Substitutions in a nanobody directed at the CutC homolog

The starting design was a 115-residue nanobody (VHH) for which the model found no reliable placement on its target, the copper homeostasis protein cutC homolog. All structures and binding outcomes described here were predicted by computer, not measured.

Target sequence: MSNRAVLEVIALDAGDAVAAQAGGADRLELVTDMAADGLTPSPGTFAAIRAAVDIPLRVMLRLTDGFAAGSAADRERLVRTAGQLRAAGAREFVLGFLDGDGAVDVPAVEELVGALDGCSWTFHRALDHAADRDALRKQLDGLPGLDTYLTAGSAAGVDDGLPVLLAEAARRGEPGYEQTVLVGGGLRLDHVPRLRAAGLDAFHIGGAARPDGWNHPVSATAVARWRNAVDATNPTDTPTTPPDTRAPAEPAGLNGAKGANGVEETVGG

Starting nanobody sequence: QLQLVESGGGLVQAGGSMRLSCAASRNIIGYLMGWHRQAPGKQRELVAKIIGTSTEYADSVKGRFTISRDNTKNTVYLQMNSLKVEDTAVYYCAAEGPLYGIEYWGQGTQVTVSS

Modelled complex:
Amino acid sequence: MSNRAVLEVIALDAGDAVAAQAGGADRLELVTDMAADGLTPSPGTFAAIRAAVDIPLRVMLRLTDGFAAGSAADRERLVRTAGQLRAAGAREFVLGFLDGDGAVDVPAVEELVGALDGCSWTFHRALDHAADRDALRKQLDGLPGLDTYLTAGSAAGVDDGLPVLLAEAARRGEPGYEQTVLVGGGLRLDHVPRLRAAGLDAFHIGGAARPDGWNHPVSATAVARWRNAVDATNPTDTPTTPPDTRAPAEPAGLNGAKGANGVEETVGG
Amino acid sequence: QLQLVESGGGLVQAGGSMRLSCAASRNIIGYLMGWHRQAPGKQRELVAKIIGTSTEYADSVKGRFTISRDNTKNTVYLQMNSLKVEDTAVYYCAAEGPLYGIEYWGQGTQVTVSS
Repeated sequence: MSNRAVLEVIALDAGDAVAAQAGGADRLELVTDMAADGLTPSPGTFAAIRAAVDIPLRVMLRLTDGFAAGSAADRERLVRTAGQLRAAGAREFVLGFLDGDGAVDVPAVEELVGALDGCSWTFHRALDHAADRDALRKQLDGLPGLDTYLTAGSAAGVDDGLPVLLAEAARRGEPGYEQTVLVGGGLRLDHVPRLRAAGLDAFHIGGAARPDGWNHPVSATAVARWRNAVDATNPTDTPTTPPDTRAPAEPAGLNGAKGANGVEETVGG
Repeated sequence: QLQLVESGGGLVQAGGSMRLSCAASRNIIGYLMGWHRQAPGKQRELVAKIIGTSTEYADSVKGRFTISRDNTKNTVYLQMNSLKVEDTAVYYCAAEGPLYGIEYWGQGTQVTVSS
């Protein structure tokens, strides 16, 4: 029987959410303030999106750019913010923190997770910036609610990270490798067949869903193209040919800012 | 939002040394940080980049330039040794956001290498 791939799309507001759902997204990651590389949206934004769509919503818990959890006061603000979002109905989250050495900030993660009883969460692309990916996965293994790692395999994106993605996919089921791998970060349509052939069945797009860039809405048509591509390359069916389809995300001259269609000079997700 | 301010540019004799600094307005842990340059009439090019402990250099500067960072000061440095006239350019500090690759650019600082 078909193994439906999960398609997660970044949404900033209710309009994005409606377009992403209409295009076939299974789940949304909610962020705001893309000028700061994606921060926690308000409870009001969450509520508006929740009212507009009925697919799962994962909310970013990140109050400043970078991966530091900050001072004790900053961590208290994170916990309070998580509480406000839970009061608004949020039950799924996205988070990740590193210390100055690139090790996972276990105390900060545990403190925030302690406020997320009964919630599910993704450890985001801080994993791609960890000094030791294997150590990080093992340190976080067993934490309540951690079901997903969002990763490109490399801080530089899927093109550079593909060997790591494939190697870690082959470790599925080992301690620290039981969580879903959600692939994102410079992800293109032509990566999908190879990733699906390796058993990677969850995909995350941001800029790729926005042909006109981050200052313009999600396109339901762009999301549908991704839905069709991830559905066409089912690893339980006949073997796929290697991908040769390129995302139309890289027009020359677009790059005064990050490129639309999810690829650059431009915003890479 | 992240702001980047370069300093340390100016006039230097060929064969000399200079250190550029880039002060970031926020924590830079997890950011891909880099230096780019644009010589008159040329396209902007990568000079050096650093993420975690990994560094990469353009072939034209390898062995002469060193990128480094001090996360406690939110500052990135470019140590430029054995400068050549060809190194004359506006030097830009750049950052890429760790989650979505959002680019941040400084205003640039002029480096002029005289023969």

Residues are numbered sequentially along each chain, not by an antibody convention. Each variant was made from the running best, initially the starting design, and compared with it.

1. Ile51Val and Gly52His, made together in CDR2, produced a large predicted gain. The nanobody now took up a defined position, with Val51 resting against target Ala155. His52 lay against His129, in a target helix, and formed a hydrogen bond to it. Histidine offers a flat ring and polar nitrogens where glycine has no side chain, while valine is a shorter version of isoleucine. Either change could have helped the loop settle, and their effects could not be separated. Both were carried forward.

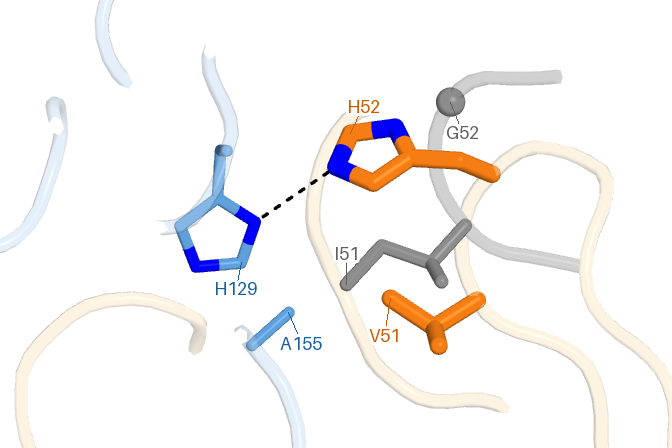
Ile51Val and Gly52His are shown with target His129 and Ala155, with old side chains in gray, new ones in orange and target residues in blue. Throughout, dashed lines are the polar contacts of just the one model drawn; the description keeps to bonds found in a majority of the models.

2. Leu99Trp, in CDR3, made the nanobody far less likely to bind, by the model. Leu99 had nestled among target Met60, Arg62, Phe67, His124 and Arg125, with a backbone hydrogen bond to target Asp37. With tryptophan there, the complex could no longer be placed reliably. Since tryptophan is also hydrophobic, the likely difficulty was fitting its broad, rigid rings into a space that suited leucine. Leu99 was retained.

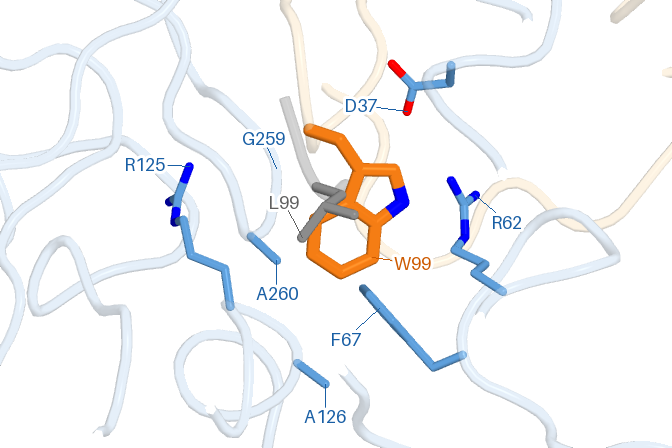
Leu99Trp is shown among target residues including Asp37, Arg62, Phe67 and Arg125.

3. Arg26Gln in CDR1, combined with Leu99Glu in CDR3, was strongly disfavored by the calculation. Arg26 had only grazed target Asp65, whereas Leu99 had occupied the pocket around target Met60 and Phe67. The variant had no dependable binding arrangement. Placing a carboxylate against those nonpolar side chains seemed the more probable cause, although this pair alone could not establish it. Neither substitution was kept.

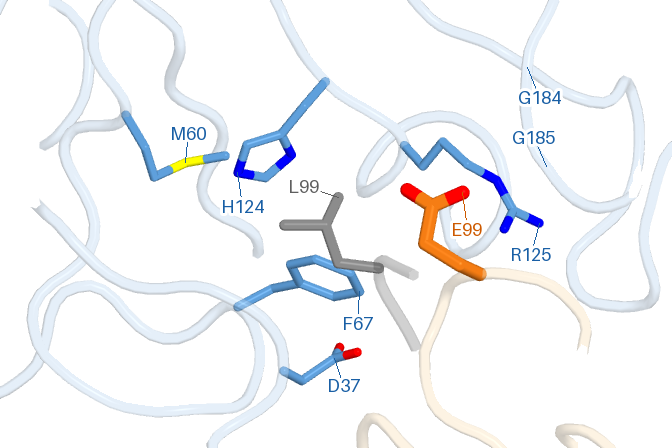
Leu99Glu is overlaid on the earlier design's pose, near target Asp37, Met60, Phe67, His124 and Arg125.

4. With Tyr100His in CDR3, the modelled interaction got stronger. Tyrosine had touched target Ile10, Glu29, Val31, Met34, Asp37, Gly38 and Met60, making a hydrogen bond to Glu29 and another, through its backbone, to Asp37. Histidine preserved both bonds, confined its packing to Ile10, Met34 and Asp37, and added a hydrogen bond to the Asp37 backbone. The nanobody also shifted, so that its Val51 reached target Ala156 and its Gly101 backbone bonded to Asp37. The smaller side chain may have let CDR3 sit more comfortably against this target loop. His100 joined the running best.

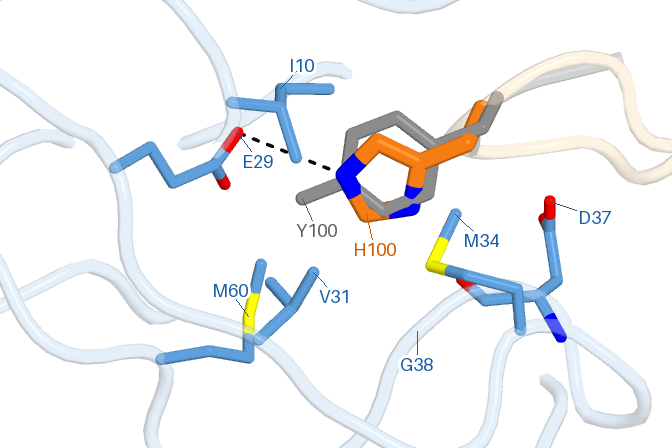
Tyr100His is shown with target Ile10, Glu29, Val31, Met34, Asp37, Gly38 and Met60.

5. His52Arg, in CDR2, brought a predicted loss. Arginine still leaned on target His129, but its hydrogen bond went to that residue's backbone, and the nanobody moved. A compact ring probably matched the local geometry better than a long, flexible, charged side chain. Keeping the same contact partner was evidently not enough, and His52 stayed.

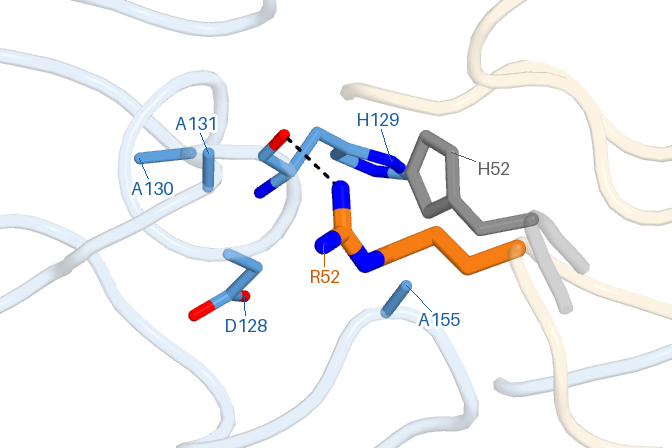
His52Arg is shown beside target Asp128, His129, Ala130, Ala131 and Ala155.

6. The calculation favored Gly30Leu in CDR1. Glycine had made only glancing contact with target His129. With some adjustment of the pose, leucine lay against His129 as well as Gly66 and Phe67 of a target loop. Its branched hydrocarbon side chain plausibly covered surface that glycine had left open, beside the pocket holding the nanobody's Leu99. This variant became the running best.

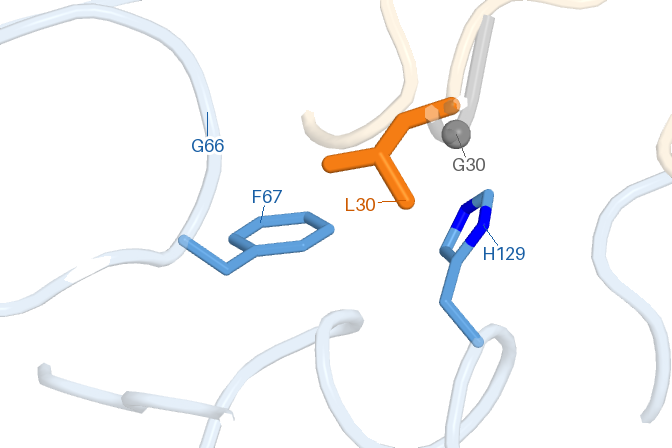
Gly30Leu is shown with target Gly66, Phe67 and His129.

7. Gly97Thr, in CDR3, gave a predicted gain. Where glycine had scarcely reached target Asp37, threonine pressed against it and formed a hydrogen bond, a natural role for a hydroxyl near an acidic residue. The nanobody shifted too: its Lys49 formed a salt bridge with target Asp160, its Ala94 met target Leu254, and its Glu56 came near the like charge of Asp160. Meanwhile, its Gln1 and Ile102 lost contact with target Ala35 and Asp37, respectively, and its Tyr31 lost a hydrogen bond to target Asp65. The benefit may therefore have reflected both the local bond and the wider rearrangement. Thr97 was carried forward.

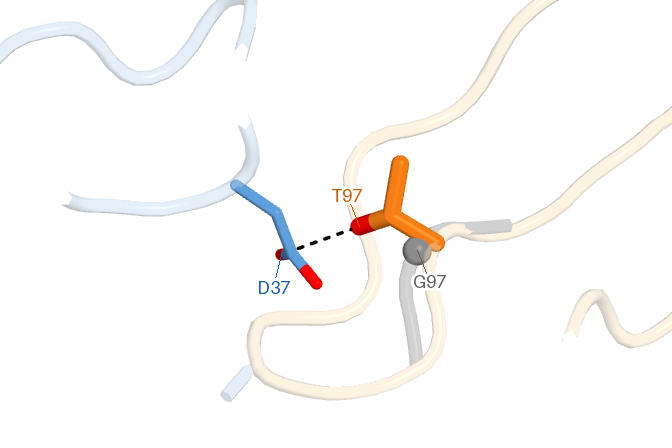
Gly97Thr is shown next to target Asp37.

8. Ile102Val, in CDR3, left predicted binding essentially unchanged. Both side chains made nonpolar contact with target Met34 and Trp214, suggesting that this patch had little use for isoleucine's extra carbon. The running best kept Ile102.

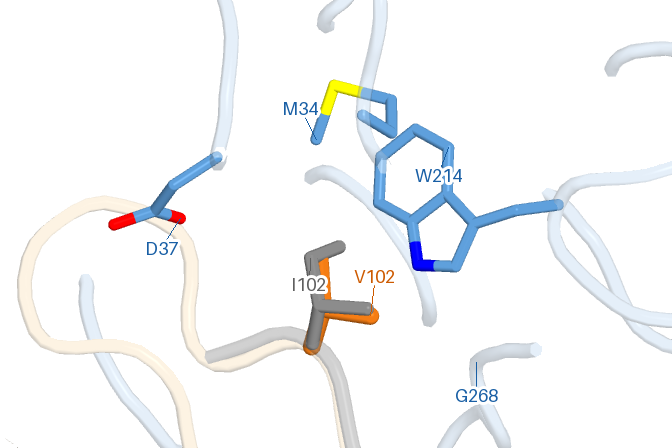
Ile102Val is shown with target Met34, Asp37, Trp214 and Gly268.

9. Leu99Gly, in CDR3, made the modelled interaction much weaker. It removed the side chain that had fitted among target Met60, Arg62, Phe67, His124 and Arg125, and no well-defined complex remained. Glycine could in principle still make the backbone bond to target Asp37, so the result pointed to a need to fill the pocket, though added loop flexibility may also have mattered. The substitution was discarded.

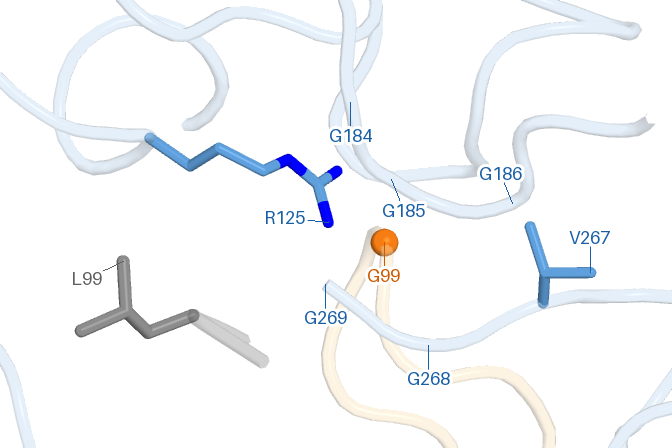
Leu99Gly is superimposed on the earlier design's pose, with target residues including Arg125, Gly184, Gly185 and Gly186.

10. Arg26Ser, in CDR1, was computed to be about neutral. In the running best, Arg26 had by now formed a salt bridge with target Asp65, whereas serine made no lasting contact with the target. The bridge apparently contributed little, as can happen when the attraction between two charges is offset by the cost of drawing them out of water. Arg26 remained.

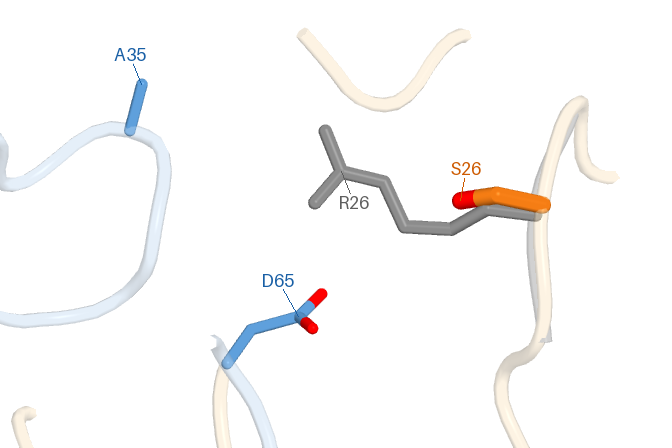
Arg26Ser is shown near target Ala35 and Asp65.

11. With His100Leu in CDR3, the nanobody was about as likely to bind as before, by the model. Leucine touched target Met34, Asp37 and Gly38 and kept the bond from its own backbone to Asp37. It gave up histidine's contacts with target Ile10 and Gly269 and the hydrogen bonds to Glu29 and the Asp37 backbone. The nanobody's Pro98 also lost its backbone bond to target His129. Those bonds thus seemed dispensable or replaceable, and histidine's earlier advantage over tyrosine may have owed more to size than to polarity. His100 was retained.

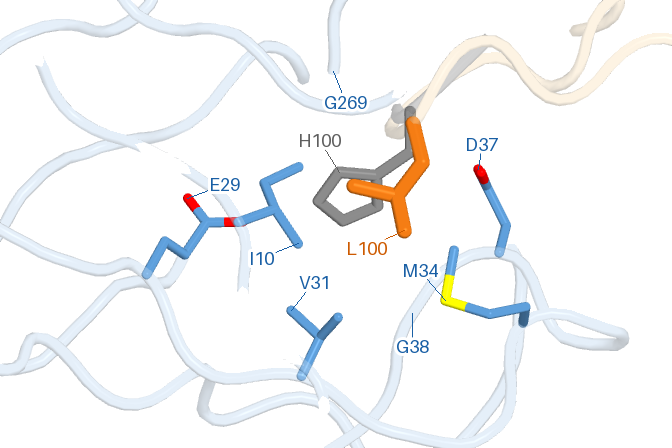
His100Leu is shown with target Ile10, Glu29, Val31, Met34, Asp37, Gly38 and Gly269.

12. Tyr31Asn in CDR1 and Leu99Lys in CDR3 together caused a large predicted loss. Tyr31 had been only in marginal contact with target Asp65, while Leu99 had filled its pocket, and the variant lacked a reliable placement. Lysine would bring positive charge toward target Arg62 and Arg125 and the nonpolar Met60 and Phe67. That made it the likelier cause, although it was not tested alone. Both substitutions were dropped.

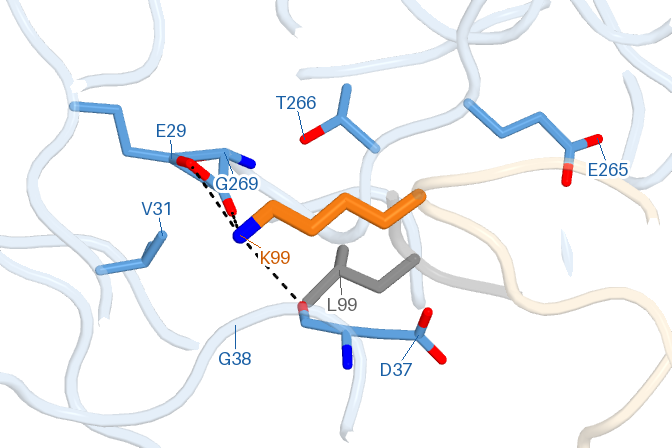
Leu99Lys is shown with target residues including Glu29, Val31, Asp37 and Gly38.

13. Leu99Glu alone, in CDR3, was computed to be highly unfavorable. Leucine's pocket contacts gave way to an undefined arrangement, as in variant 3, but this time with Arg26 intact. Although target Arg62 and Arg125 might seem to invite an acidic partner, the pocket appeared to need a nonpolar occupant more than a complementary charge. The running best was unchanged.

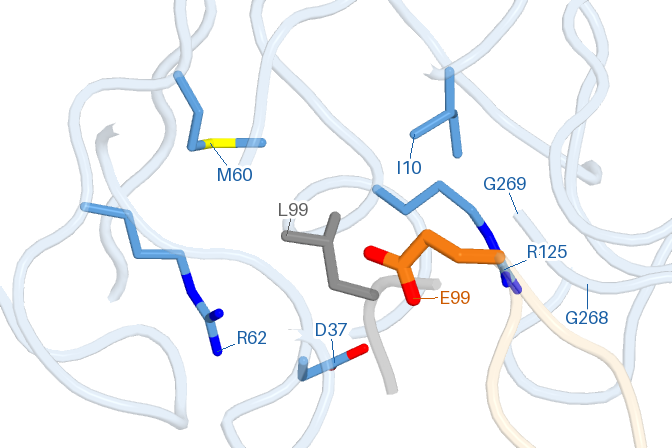
Leu99Glu is laid onto the earlier design's pose, near target Ile10, Asp37, Met60, Arg62 and Arg125.

14. Glu56Asn, in CDR2, made no appreciable difference to the modelled interaction. It removed a negative charge close to target Asp160, which asparagine only brushed, and the nanobody's Glu103 gained a contact with target Glu264. Relieving the repulsion might have been expected to help, and the contacts did not explain why it failed to. Glu56 was kept.

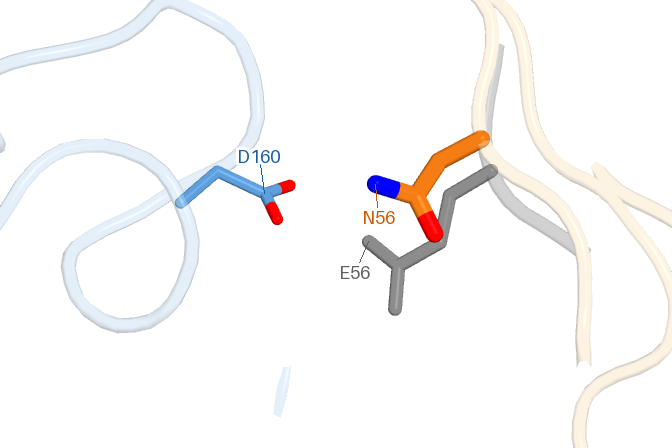
Glu56Asn is shown beside target Asp160.

The best design overall was variant 7, which carried Gly30Leu, Ile51Val, Gly52His, Gly97Thr and Tyr100His. It had a confidently predicted interface and was far more likely to bind, by the model, than the starting design.

Final nanobody sequence: QLQLVESGGGLVQAGGSMRLSCAASRNIILYLMGWHRQAPGKQRELVAKIVHTSTEYADSVKGRFTISRDNTKNTVYLQMNSLKVEDTAVYYCAAETPLHGIEYWGQGTQVTVSS

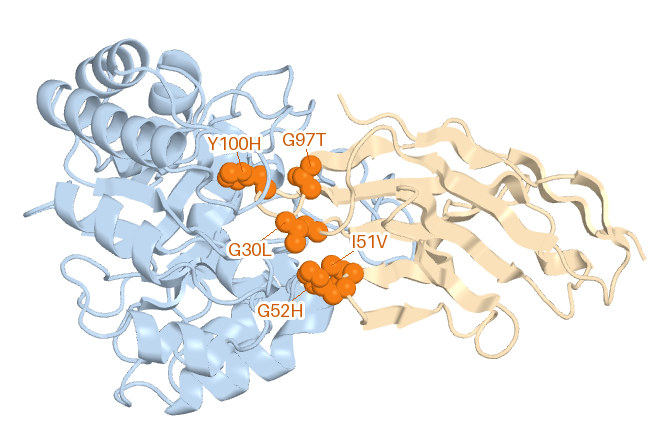
The whole final complex is shown with the target in pale blue, the nanobody in pale orange and the side chains that differ from the start as orange spheres.

The predictions favored a binder anchored by CDR3, above all by leucine at position 99 in the target pocket of Met60, Arg62, Phe67, His124 and Arg125. Beside it, they favored threonine at 97, hydrogen bonded to target Asp37, and a medium-sized residue at 100, where histidine and leucine served about equally. Support came from a nonpolar leucine at 30 against target Phe67, and from the pairing of Val51 and His52 against target Ala155, Ala156 and His129. Binder positions 26, 56 and 102 tolerated the single substitutions tried. The choices to avoid, by the model, were glycine at 30 or 97, arginine at 52, tyrosine at 100 and, most of all, a very bulky, charged or absent side chain at 99.